A phenylalanine lies where two helices of an 89-residue minibinder meet their target, a histidine kinase from Flavobacterium (possibly a single domain of it). All structures and binding outcomes here are computed predictions, and none has been measured experimentally.

Target sequence: MEQPNIEYFEKLSNNNVSFKQKLIDIVKYEFPLELSDYESLIKNDKLKEASEIVHKLKHKIGVLGMTNSYVLAETFEHSLRDGGTENQAEFESVLVTVKVFIDQL

Starting binder: GPLTLHEAKYALFNRVRPVFDRLLDEAAALIAKTDDPAEKERIRQAKLAEFAKYAKAQAEKSGIPPKNKDEVVDFNLWLFSDYAAHLDQ

Folding the sequences together gives this model.
């Protein structure tokens, strides 16, 4: 299972500690809200709306250095936009991994 | 050699960082002058639009492969928009 890390935050921040901490705080605040929104939209079969949330989650996955999971999320996003659910179980497994990491930041 | 998608997102961000920071500082100053949520949102969207124009122009000047350019720009706009949404918090 691909694991998240903060190395990419360090690179984006380029030694700006304040920027790094703010970006981490934003991710910690937004991720649980986006996860909840995603779960509700999927449960209610609102696939196009879910694709918009997956787009946001995809970028968070990417900034956590999960480049393989990013591609998986992108495929799922496109499938949702087309009315399908390709890779849903795999994507949701990535979200569990990210949640564990975010909760311990 | 050519940059990966991951490297290109970071490379563009470093290139546009001074404008990113300036536009967010300007947005924060303007947002601080109003209590109206609609005005705050207008300010964020105006600064995002200005940043988007700049970031797209910089991506055109960079060595980013054409196949990755839209995604690299999208990442930078997402980062700006996400950060801007939290300026009043």

Each variant is built on the baseline, the best design so far, and its mutations carry forward only if it improves on that baseline. Mutations are always in the binder.

Asp74Thr changes a helix 3 aspartate that hydrogen-bonds to target His55 and His59. Predicted effect on affinity: strongly detrimental. The binder can no longer be placed reliably, perhaps because threonine lacks the carboxylate that spans the histidines.

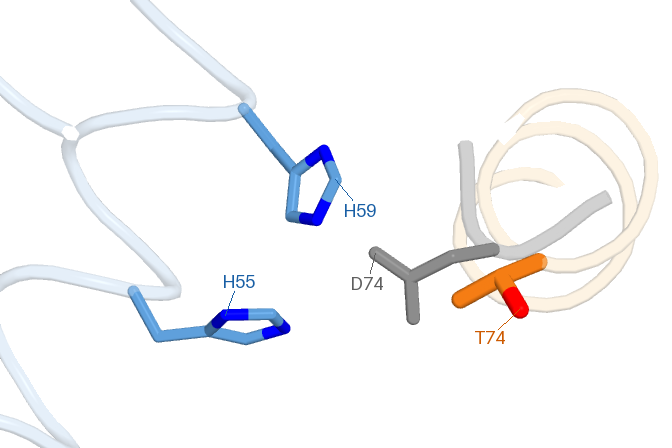
Asp74Thr beside target His55 and His59, with the old side chain gray, the new one orange and target residues blue. The close-ups each come from a single predicted structure, whose polar contacts are dashed; the text follows the consensus of the predictions, so the two can differ.

Phe75Asn replaces the neighboring ring, which rests against target Leu12, His59 and Val63. The modelled effect on binding is unfavorable. Asparagine hydrogen-bonds to target His59 but gives up Leu12 and Val63, and binder His6, Trp78 and Leu79 also lose contacts. The new polar bond apparently cannot make up for the lost hydrophobic packing.

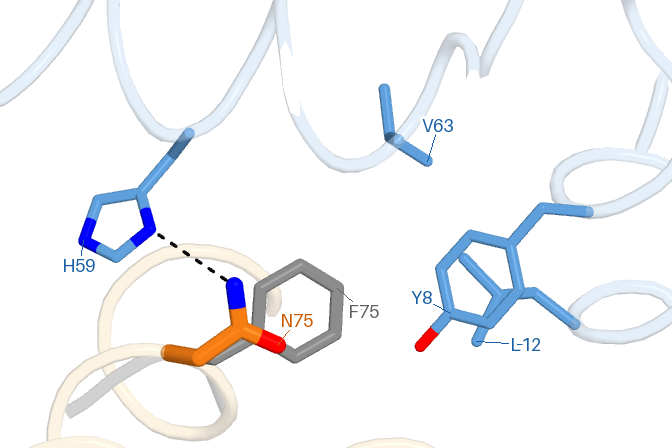
Phe75Asn with target Tyr8, Leu12, His59 and Val63.

Phe13Tyr, Leu79Ile and His86Tyr come together. Phe13 touches target Leu12 and Phe19, Leu79 touches target Leu23, and His86 lies against target Ile26, Tyr29 and Glu30, with hydrogen bonds to Glu30 and, through backbone, Lys22. This mutant looks like a large step backward in predicted binding. No dependable pose emerges, and the loss cannot be assigned to any one mutation.

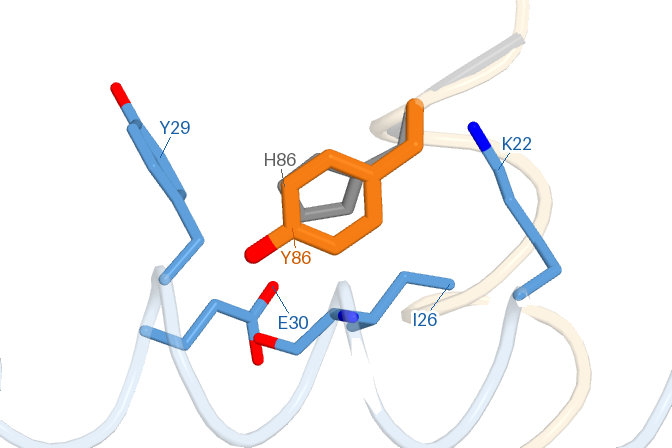
His86Tyr overlaid on the baseline pose, with target Lys22, Ile26, Tyr29 and Glu30.

Leu79Pro alters only the helix 3 leucine that meets target Leu23. Expected effect on affinity: severely detrimental. The complex has no well-defined arrangement. Proline lacks the backbone hydrogen-bond donor a helix needs, so it probably distorts a segment that carries much of the interface.

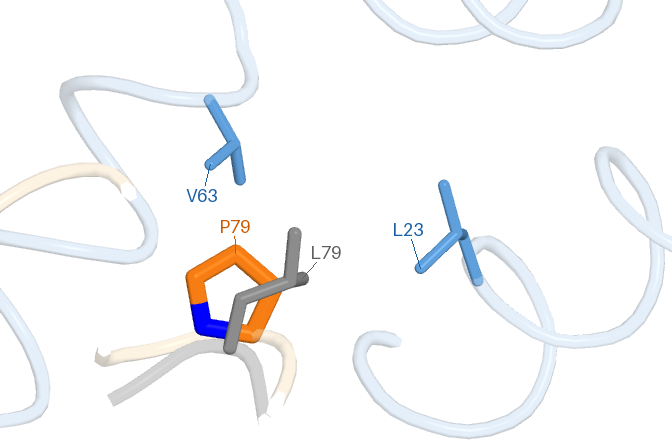
Leu79Pro with target Leu23 and Val63.

Phe13Val shrinks the helix 1 residue lying against target Leu12 and Phe19. The computed effect on binding is favorable, and this variant becomes the baseline. Valine keeps only the Leu12 contact, and binder Leu79 eases off target Leu23. However, binder Asn14 now touches target Asn14 and hydrogen-bonds to the backbone of target Lys11, while binder Arg17 bonds to the backbone of target Ser13. The smaller side chain may let helix 1 settle closer.

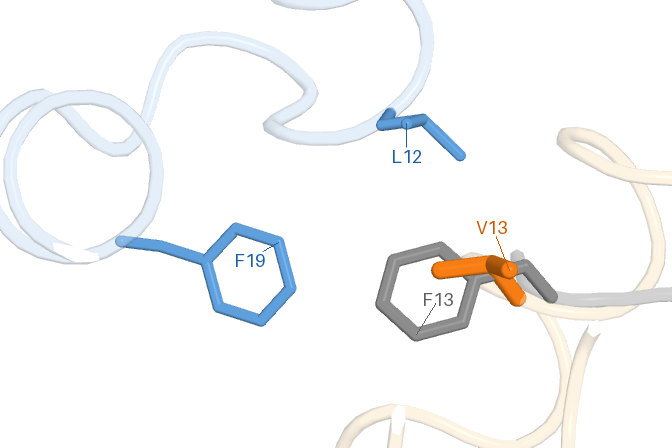
Phe13Val with target Leu12 and Phe19.

Arg17Ile replaces that arginine, which leans on target Phe19 as well as bonding to Ser13. In the prediction, this mutant is a major setback. Its position on the target is uncertain. A short, branched side chain presumably cannot both cover the ring and reach the backbone, and it has no hydrogen bond to offer.

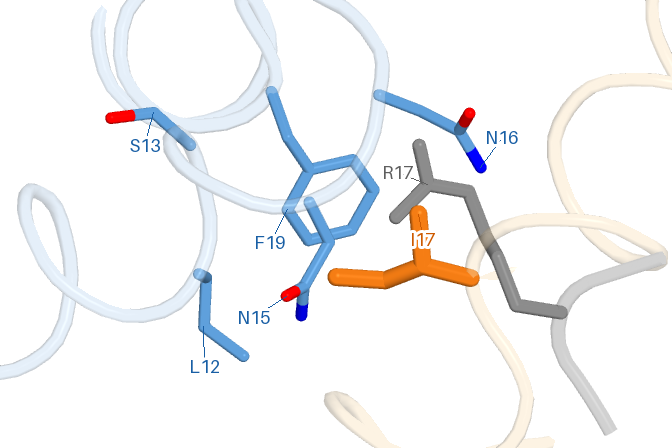
Arg17Ile with target Leu12, Ser13, Asn15, Asn16 and Phe19.

The next variant combines His6Ser, Asn14Gln and Tyr83Phe. His6 touches target Tyr8, Thr67 and Tyr70, and binder Asn14 meets target Lys11 and Asn14. Tyr83 sits among target Phe19, Lys22, Leu23 and Ile26, hydrogen-bonding to the backbone of Phe19 and Leu23. Predicted effect on affinity: detrimental. Ser6 keeps only a backbone hydrogen bond with target Tyr8, and Phe83 keeps its packing but loses its hydrogen bonds. Together these losses seem to outweigh the bond Gln14 gains to the backbone of target Leu12.

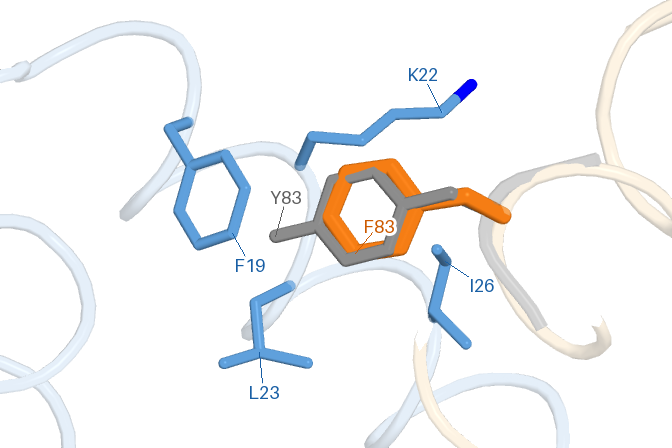
Tyr83Phe with target Phe19, Lys22, Leu23 and Ile26.

Asp74Val puts a nonpolar side chain where aspartate bonds to target His55 and His59. The modelled effect on binding is sharply unfavorable. As with threonine, no reliable pose results, which suggests that these histidines need a well-placed hydrogen-bond partner.

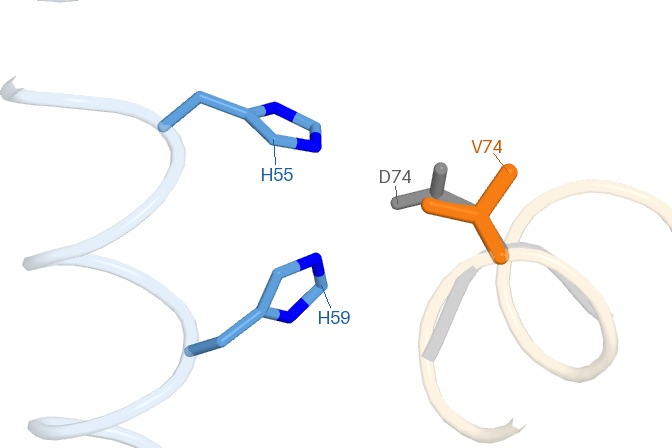
Asp74Val overlaid on the baseline pose, with target His55 and His59.

Lys9Arg, Val13Ile and Asp74Met change, respectively, a hydrogen-bond partner of target Tyr70, the valine on target Leu12 and the aspartate at the histidine pair. The mutant looks far weaker in predicted binding. Its placement is too uncertain to read contacts from. Losing the aspartate is a plausible cause, though the other mutations may contribute.

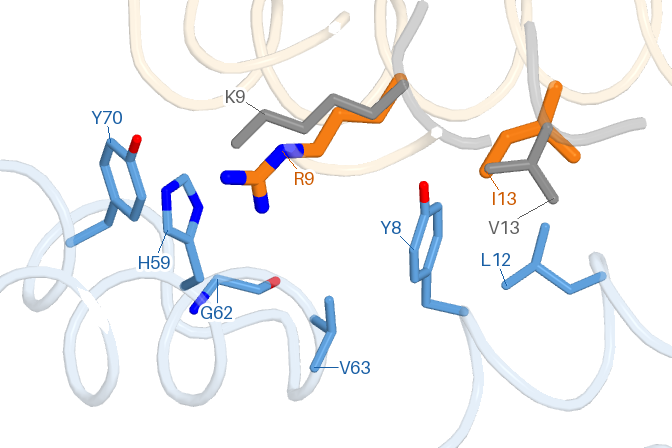
Lys9Arg and Val13Ile with target Tyr8, Leu12, His59, Gly62, Val63 and Tyr70.

His6Met, Asp74Gln and Asp82Val are applied together. His6 touches target Tyr8, Thr67 and Tyr70, and Asp74 bonds to the target histidines. Asp82 touches target Ile26 and forms a salt bridge with Lys60, close to the like charge of Glu30. Expected effect on affinity: detrimental. Met6 touches only target Tyr8, Val82 only target Ile26, and Gln74 finds no lasting partner. The drop is milder than in the other position 74 variants so far, possibly because removing the acid at 82 relieves some repulsion.

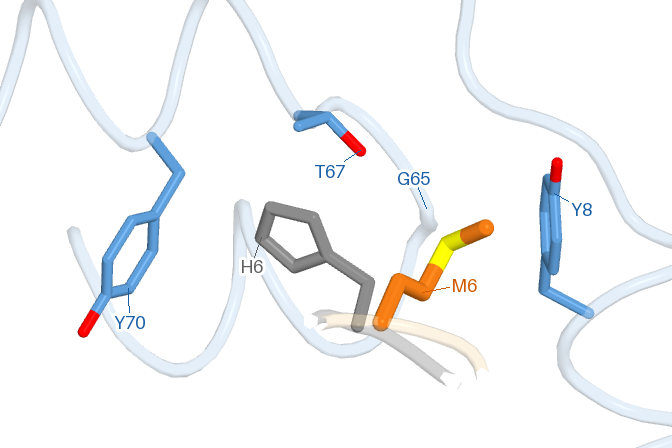
His6Met with target Tyr8, Gly65, Thr67 and Tyr70.

Asn14Gln, Asp21Trp and Leu79Thr follow. Binder Asn14 contacts target Lys11 and Asn14, whereas Asp21 only grazes target Phe19, and Leu79 grazes target Phe19 and Leu23. The computed effect on binding is heavily unfavorable. The binder finds no convincing position, and the modest contacts involved do not explain so large a loss.

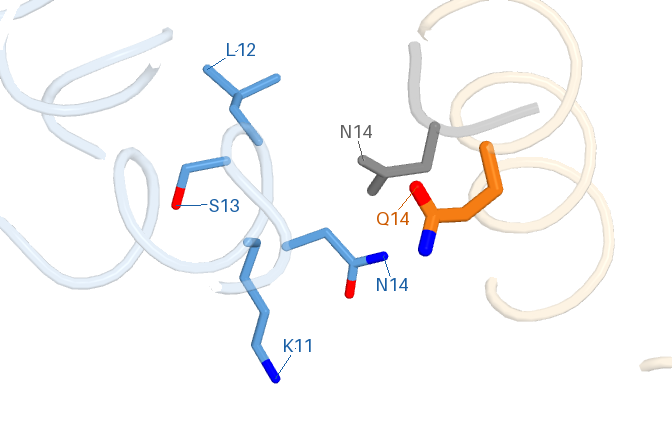
Asn14Gln overlaid on the baseline pose, with target Lys11, Leu12, Ser13 and Asn14.

Phe20Leu swaps the helix 1 ring resting on target Phe19 for an aliphatic side chain. This mutant looks like a long step backward in predicted affinity. Leucine hardly reaches Phe19, so the position probably needs the length and broad face of an aromatic residue.

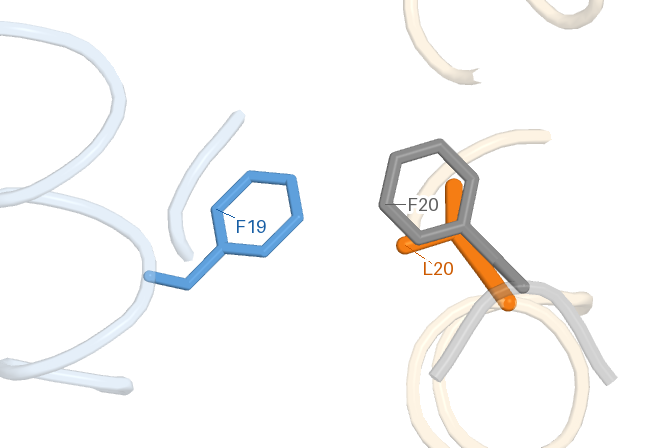
Phe20Leu with target Phe19.

Glu71Arg, Asp74Thr and Trp78Tyr run along one face of helix 3. Glu71 hydrogen-bonds to target Tyr70 near target Glu74, binder Asp74 engages the histidines, and Trp78 covers target His59, Lys60 and Val63. Modelled effect on affinity: strongly detrimental. There is no trustworthy pose. Asp74Thr did comparable harm alone, so little can be inferred about its companions.

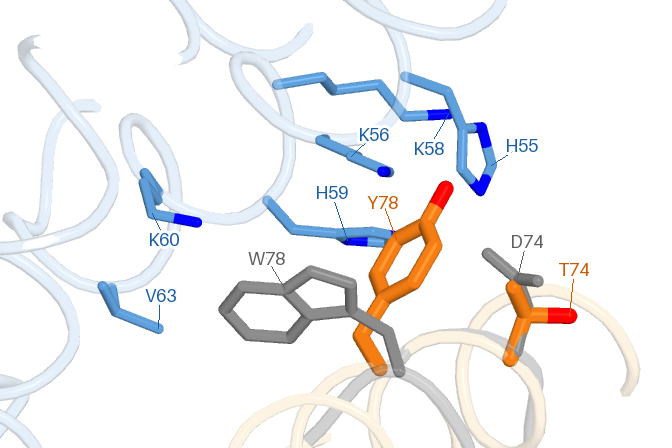
Trp78Tyr and Asp74Thr overlaid on the baseline pose, with target His55, Lys56, Lys58, His59, Lys60 and Val63.

Lys9Tyr, Asp74Thr and Tyr83Gln replace the partners of target Tyr70, the histidine pair and the patch from target Phe19 to Ile26. The predicted effect on binding is very unfavorable. The binding mode is again unresolved, and Asp74Thr could mask whatever the other mutations do.

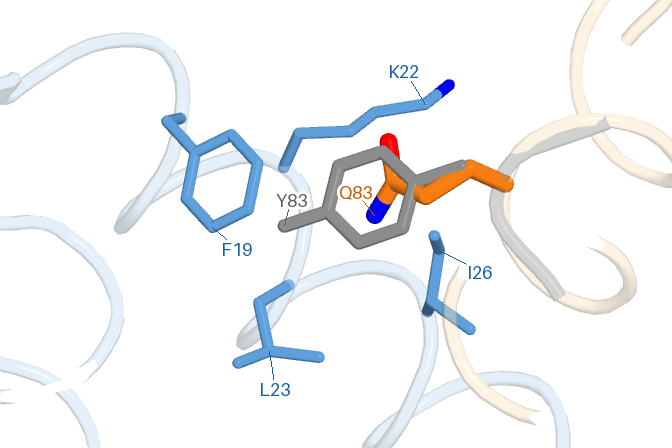
Tyr83Gln overlaid on the baseline pose, with target Phe19, Lys22, Leu23 and Ile26.

His86Arg changes only the histidine that contacts target Lys22, Ile26, Tyr29 and Glu30. The mutant looks much worse in computed binding. Arginine still touches Ile26 and Tyr29 but loses the hydrogen bonds with Lys22 and Glu30. Despite its positive charge it forms no salt bridge, so the compact ring's fit seems to matter more here than charge.

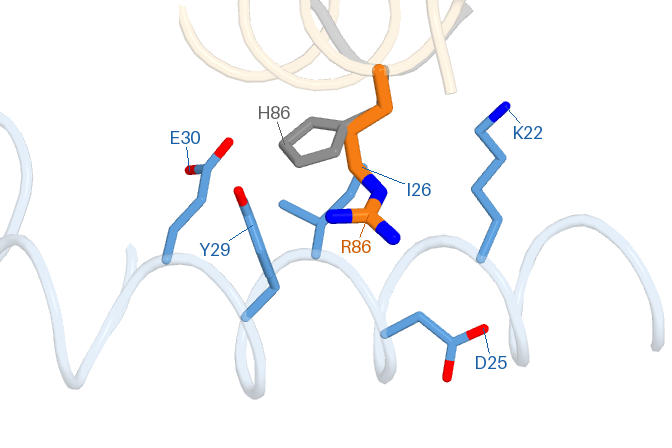
His86Arg with target Lys22, Asp25, Ile26, Tyr29 and Glu30.

Tyr10Ala, Phe20Trp and Asn76Leu come as a set. Tyr10 lies against target Tyr8, Lys11 and Leu12, Phe20 against target Phe19, and Asn76 has no persistent target contact. Predicted effect on affinity: beneficial, and all three join the baseline. Ala10 still touches target Tyr8 and Lys11 and adds a backbone hydrogen bond with Tyr8. Trp20 stays on target Phe19, Leu76 remains without a steady partner, and binder Arg17 and Tyr83 lose their bonds to the target backbone. A closer fit at 10, a broader ring at 20 or better helix formation at 76 could each help, but none is tested alone.

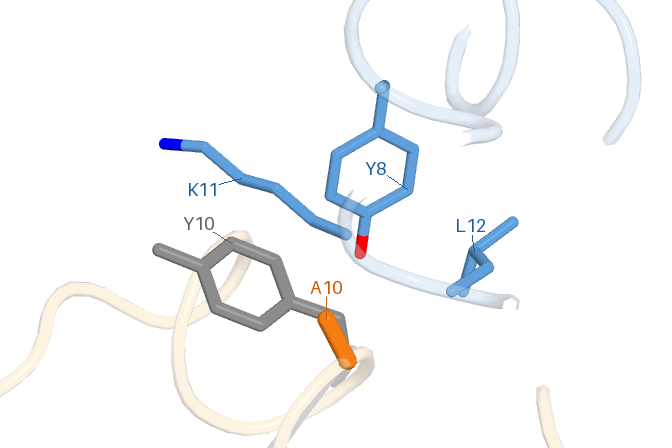
Tyr10Ala with target Tyr8, Lys11 and Leu12.

Asp82Arg reverses the charge of a residue that pairs with target Lys60 and now sits near target Glu30 and Glu34. The modelled effect on binding is favorable, and the mutation is kept. Arginine rests on target Ile26 and Glu30 and forms a salt bridge with Glu30, while binder Tyr83 regains its hydrogen bonds. Turning repulsion into attraction is likely worth more than the lost pairing with Lys60.

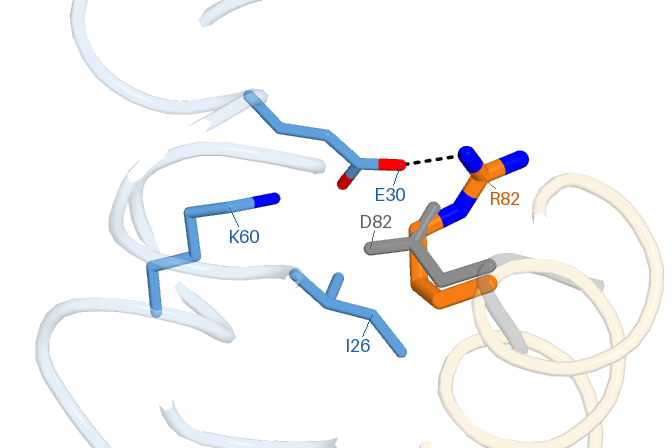
Asp82Arg with target Ile26, Glu30 and Lys60.

This last variant is the best overall, carrying Tyr10Ala, Phe13Val, Phe20Trp, Asn76Leu and Asp82Arg. It is predicted to bind far better than the start, with a confidently modelled interface.

Final binder: GPLTLHEAKAALVNRVRPVWDRLLDEAAALIAKTDDPAEKERIRQAKLAEFAKYAKAQAEKSGIPPKNKDEVVDFLLWLFSRYAAHLDQ

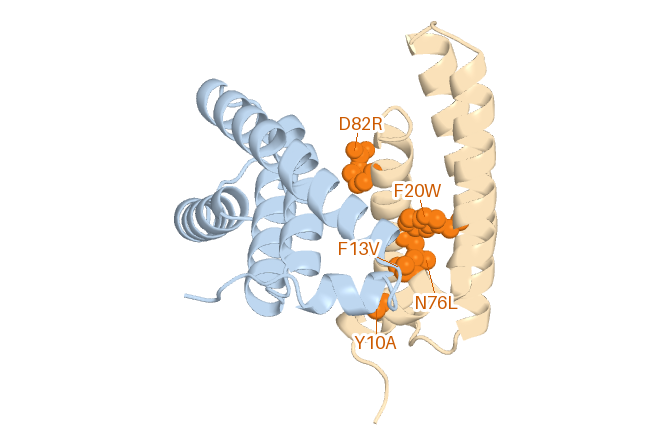
The final complex, with the target pale blue, the binder pale orange and side chains that differ from the start shown as orange spheres.

On binder helix 3, the predictions favor an aspartate at 74 for target His55 and His59, since every variant that replaces it fares worse. Beside it they favor a hydrophobic ring at 75 against target Leu12 and Val63. Further along, they prefer arginine at 82 and histidine at 86 around target Glu30. Tyrosine at 83 supplies both packing and hydrogen bonds, though it is only ever changed alongside other residues. The same caution applies to binder Trp78 over target His59, and to binder His6, Lys9 and Glu71 around target Tyr8 and Tyr70.

On helix 1, the predictions favor compact side chains near target Tyr8 and Leu12, with valine at 13 and, less certainly, alanine at 10. Target Phe19 is best served by arginine at 17 and a large aromatic at 20. They argue against proline within helix 3, a small polar residue at 75, aliphatic replacements at 17 or 20, an acid at 82 and arginine at 86.